# Minibinder mutations against Acidimicrobiales phosphoribosylpyrophosphate synthetase

Target, phosphoribosylpyrophosphate synthetase: MDSPDTVTDAVKLLAAEGYGEDFELVGGVLQWGDRQATCTVGDVQVERLYRFEGPSDPGDEMIVFGLYDPASDTRGTLASGFGPSADPEVLDHLVGLTTRYRPMP

Starting binder: HNPEEDEEILIELMIEMMEKIMSQVMEMRRRGEMTLRRVRRVFLENYEDFLEILDNLGLPPPDEEKVEAIMEFYEMLKEMVKNQ

All structures and effects described here were predicted by computation and judged at the binding interface, not measured.

## E45V

Due to E45V, the predicted interaction was severely undermined. In the starting design, the first reference, E45 on binder helix 2 lay against target F82 near the like-charged E61, and its backbone hydrogen-bonded to target R51. The mutant could not be placed reliably on the target. Short, branched valine may have suited the helix or this surface poorly.

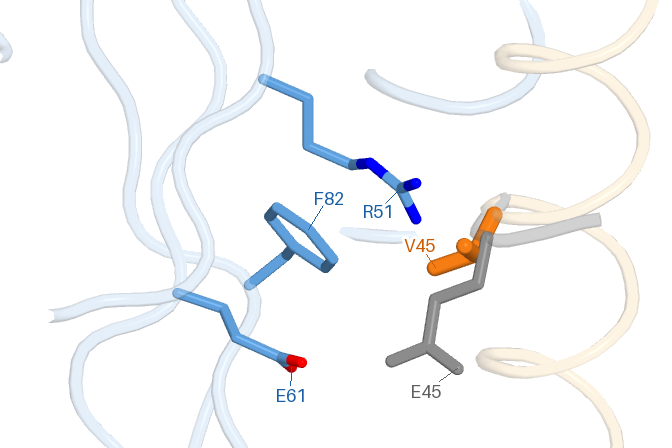
E45V laid onto the reference pose near target R51, E61 and F82, with the old side chain gray, the new one orange and target residues blue. Only one of the repeated predictions is pictured each time, with dashes for its possible hydrogen bonds; the text follows the consensus of the predictions, so the two can differ.

## F43L

Binding was modelled for F43L, which hurt it badly. F43, on binder helix 2, had rested against target V95, and with leucine no dependable binding mode emerged. Since leucine is also nonpolar, the ring's size or shape probably mattered.

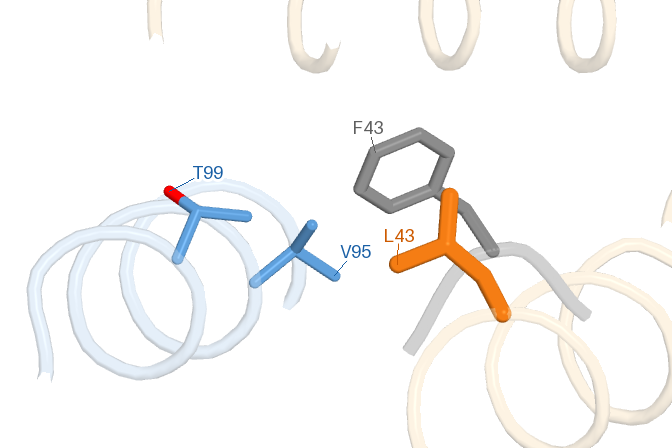
F43L beside target V95 and T99.

## E64D

With E64D, the binder was expected to hold the target much as before. E64, on binder helix 3, only grazed target R102, whereas aspartate formed a salt bridge with it. Binder R41 meanwhile lost its salt bridge to target E61, perhaps cancelling the gain. The mutation was not kept.

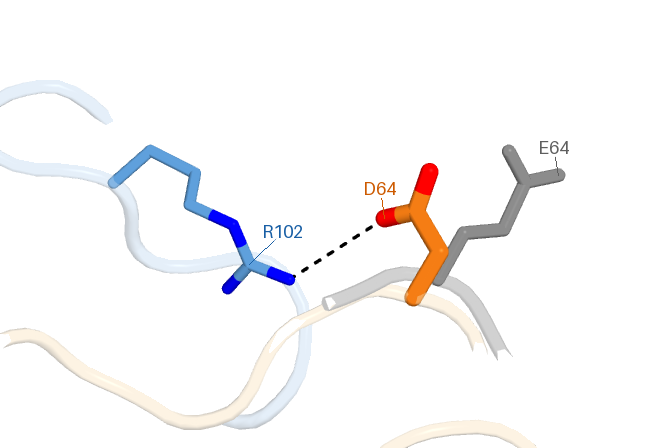
E64D beside target R102.

## F43R

The predicted interface for F43R was far worse than that of the reference. The phenyl ring that met target V95 was gone, and the mutant had no trustworthy placement. A flexible, charged side chain was presumably a poor substitute against nonpolar valine.

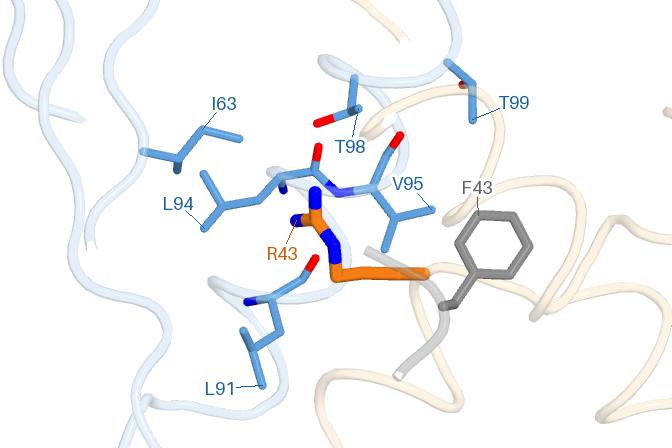
F43R laid onto the reference pose among target I63, L91, L94, V95, T98 and T99.

## Y74G

Much weaker binding was computed for Y74G. Y74, on binder helix 3, had hydrogen-bonded to target D92 and leaned on V95, while glycine made no lasting contact. Losing both interactions likely explained the drop, and glycine may also have loosened the helix.

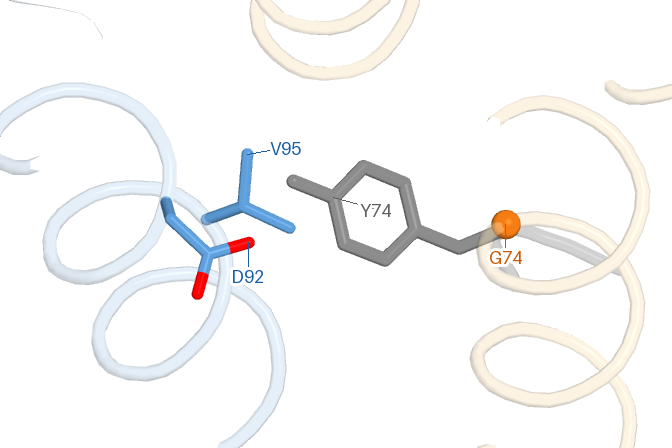
Y74G beside target D92 and V95.

## Y74W

Y74W undermined the modelled interaction, although tryptophan kept both the hydrogen bond to target D92 and the contact with V95. Binder R40, R41 and Y47 gained contacts, but R37 and R40 lost their hydrogen bonds to the target backbone at P84 and P88, respectively. The larger ring may have shifted how helix 2 sat.

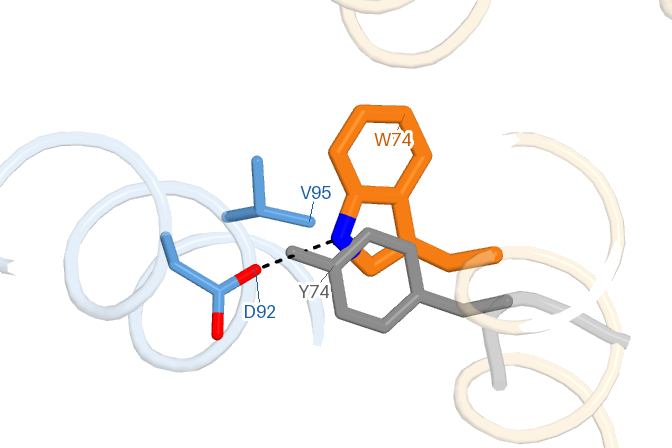
Y74W with target D92 and V95.

## R41P

When binding was predicted for R41P, the mutation hurt it. R41, on binder helix 2, had formed a salt bridge with target E61 and a hydrogen bond to the backbone of F82. Proline still touched target G83, P84 and L91 but supplied neither polar interaction, a plausible cause alongside its tendency to distort helices.

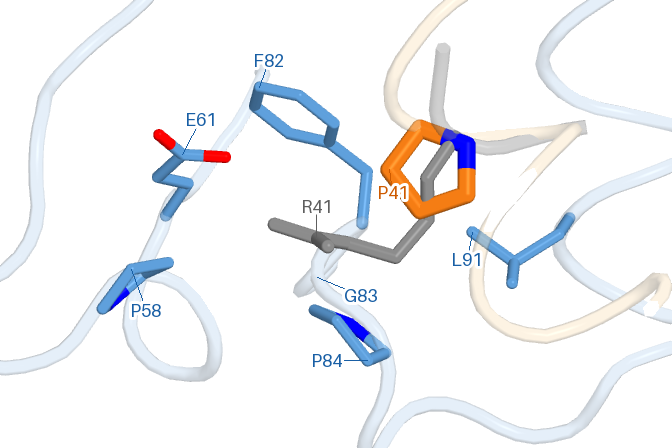
R41P among target P58, E61, F82, G83, P84 and L91.

## E45R

With E45R, the binder was predicted to bind more avidly, and this mutant became the reference. Glutamate had placed a negative charge near target E61. Arginine formed a salt bridge there instead, keeping the contact with target F82 and the backbone hydrogen bond to R51. Turning repulsion into attraction apparently outweighed the loss of binder R37's hydrogen bond to target P84.

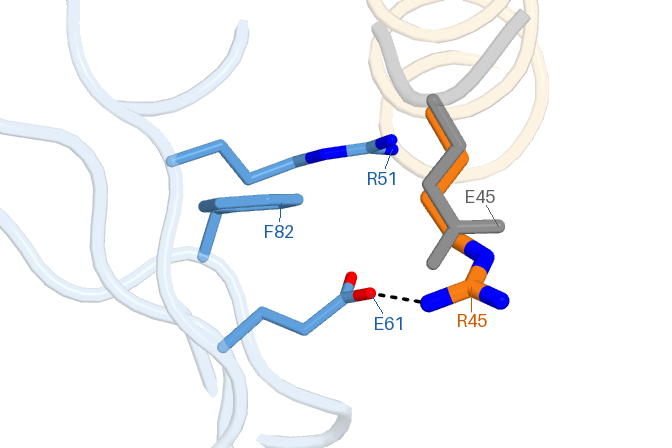
E45R near target R51, E61 and F82.

## Y47F

The modelled interface for Y47F was worse than that of the new reference. Either ring at this helix 2 position lay against target T98 and T99, so the local contacts did not explain the result. Elsewhere, binder R41 gained contacts, while R45 lost its backbone hydrogen bond to target R51 and binder P61 parted from target Y101.

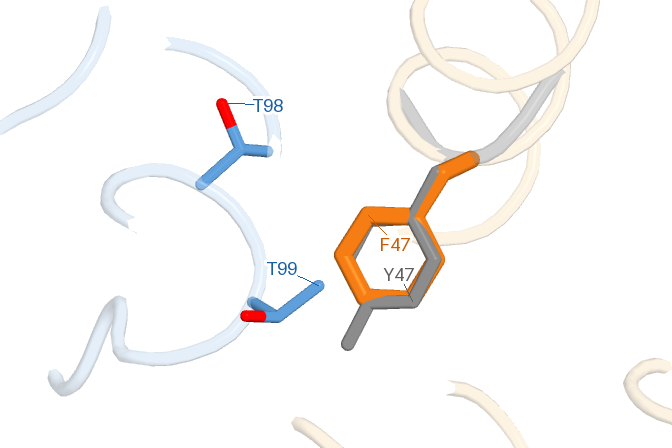
Y47F beside target T98 and T99.

## Y74L

Computed binding for Y74L was far weaker. Leucine could not hydrogen-bond to target D92 and only brushed V95. Among other shifts, binder R40 lost its hydrogen bond to target P88, and binder R45 and E52 lost polar links to target R51. Because leucine favors helices, the shared result with glycine pointed to tyrosine's reach and hydrogen bond as the missing features.

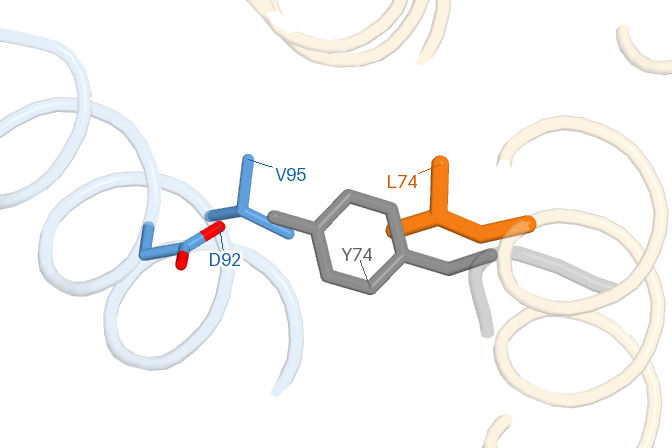
Y74L near target D92 and V95.

## E48L

Due to E48L, the predicted interaction was reinforced, and E45R/E48L became the reference. E48, on binder helix 2, had contacted only target R51, forming a salt bridge. Leucine stayed against R51 and also reached target L49, I63, F82 and T98. Covering this largely nonpolar patch seemed worth more than the salt bridge and binder R45's backbone hydrogen bond to R51, both of which disappeared.

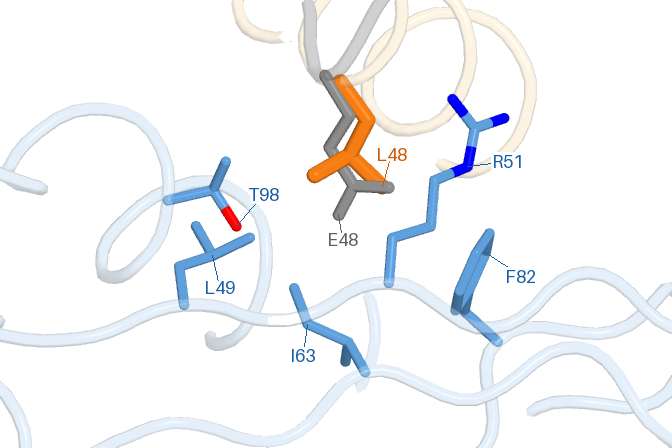
E48L among target L49, R51, I63, F82 and T98.

## R40L

Binding was modelled for R40L, which neither helped nor hurt, so R40 stayed. On binder helix 2, it had formed salt bridges with target E89 and D92 and a hydrogen bond to the P88 backbone. Leucine kept only the packing against P88, L91 and D92. New contacts from binder L36, R37 and R41 may have compensated, or the polar links may have contributed little overall.

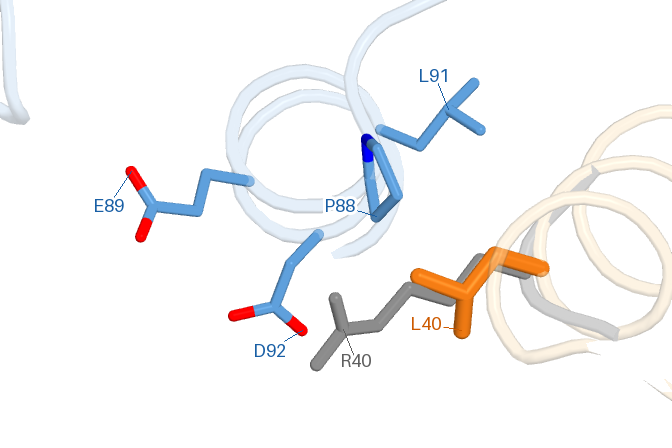
R40L beside target P88, E89, L91 and D92.

## L48Y

With L48Y, the binder was expected to bind less avidly. Tyrosine touched target L49, Y50 and R51 and hydrogen-bonded to the R51 backbone, but gave up leucine's contacts with I63, F82 and T98. The longer, flat side chain probably fitted that patch poorly, and the added hydrogen bonding did not make up for it.

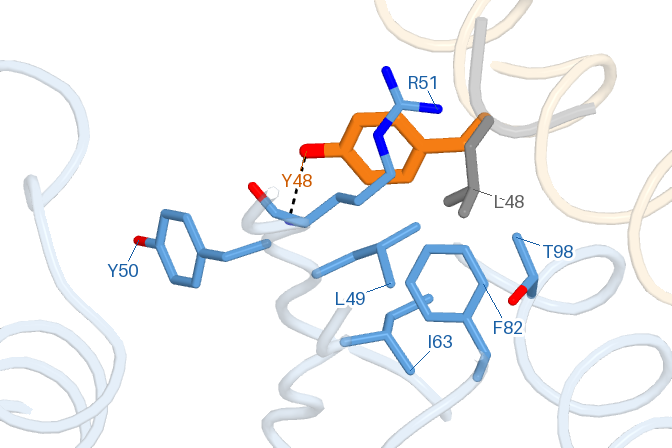
L48Y among target L49, Y50, R51, I63, F82 and T98.

## L51R

The predicted interface for L51R was about equal to that of the reference, which was retained. L51, on binder helix 2, had made only glancing contact with target L49, T98 and Y101. Arginine lay against Y101 and hydrogen-bonded to its backbone, but binder loop residue P61 lost contact with target Y101 and P103, suggesting an even trade.

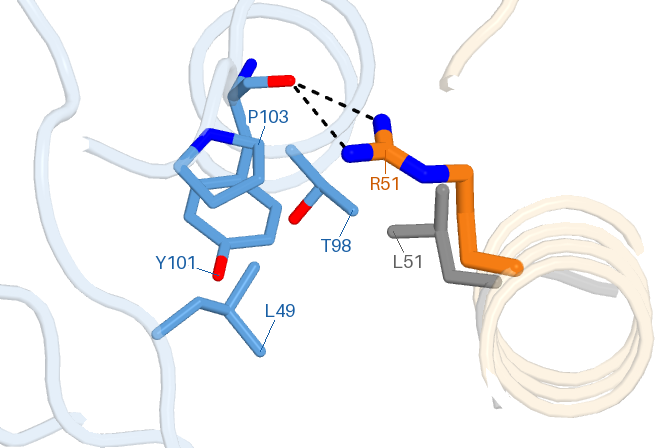
Binder L51R near target L49, T98, Y101 and P103.

## R41V

Weaker binding was computed for R41V. Valine touched only target L91, forfeiting the salt bridge to E61, the hydrogen bond to F82 and the packing against G83 and P84. Binder R45 also came away from target F82. As with proline, the result suggested that a small nonpolar residue could not replace arginine's polar links.

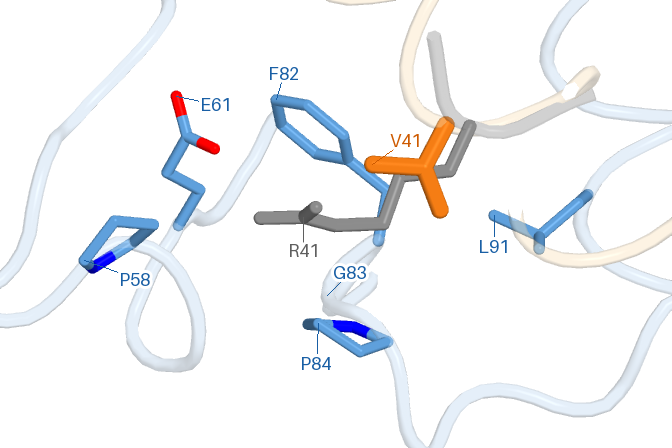
R41V among target P58, E61, F82, G83, P84 and L91.

## R45K

R45K left the modelled interaction essentially undisturbed and was not carried forward. Lysine preserved the salt bridge to target E61 and the contact with F82. It avoided arginine's proximity to the positive target R51, without evident benefit. Either long, positive side chain appeared to serve.

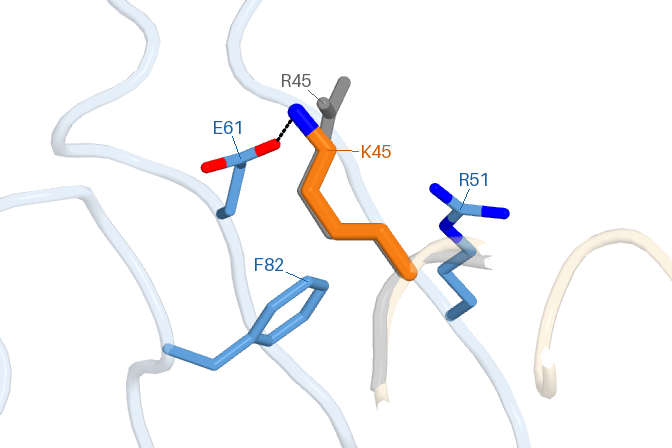
R45K near target R51, E61 and F82.

## R37W

When binding was predicted for R37W, the mutation hurt it. R37, on binder helix 2, had hydrogen-bonded to the backbone of target A86 and touched P88. Tryptophan lay against target P84 and P88 but lost the hydrogen bond, suggesting that this loop rewarded a flexible donor more than extra ring surface.

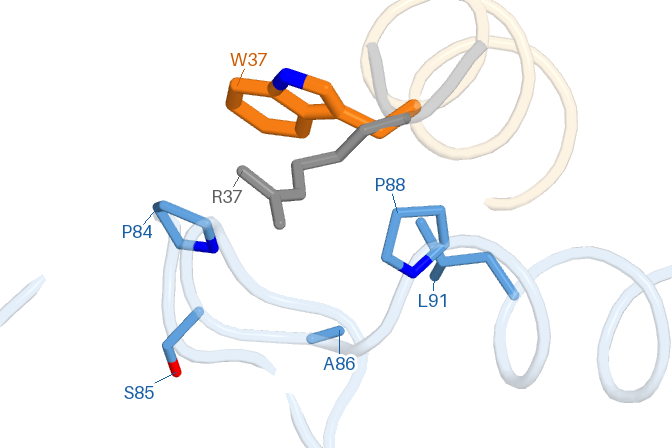
R37W beside target P84, S85, A86, P88 and L91.

## E45R/E48L and the target's preferences

The best design overall was E45R/E48L, with a confidently modelled interface and far better predicted binding than the start.

Final binder: HNPEEDEEILIELMIEMMEKIMSQVMEMRRRGEMTLRRVRRVFLRNYLDFLEILDNLGLPPPDEEKVEAIMEFYEMLKEMVKNQ

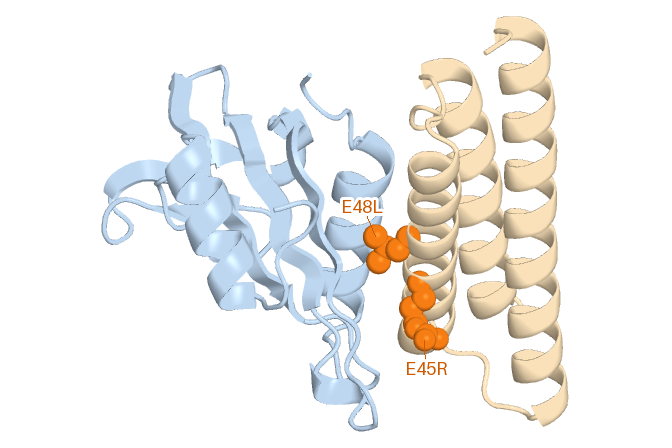
The whole final complex, with the target pale blue, the binder pale orange and the E45R/E48L side chains as orange spheres.

The predictions favored an interface carried by binder helix 2, with support from helix 3. Position 45 did best with arginine or lysine facing target E61, and position 48 with leucine against target L49, I63, F82 and T98. Arginine was preferred at binder 41, linking to target E61 and the F82 backbone, and at binder 37, reaching the backbone of target A86.

Along the target's helical surface, the predictions favored three binder aromatics: F43 against V95, Y47 against T98 and T99, and Y74 spanning D92 and V95. Binder L44 and M71 also packed there but were never varied. Binder positions 40, 51 and 64 each tolerated the one substitution tried.

The predictions argued against glutamate or valine at binder 45, glutamate or tyrosine at 48, proline or valine at 41, tryptophan at 37, and every replacement tried for the three aromatics, even by another ring. An added salt bridge or hydrogen bond did not by itself ensure better predicted binding when other contacts were lost.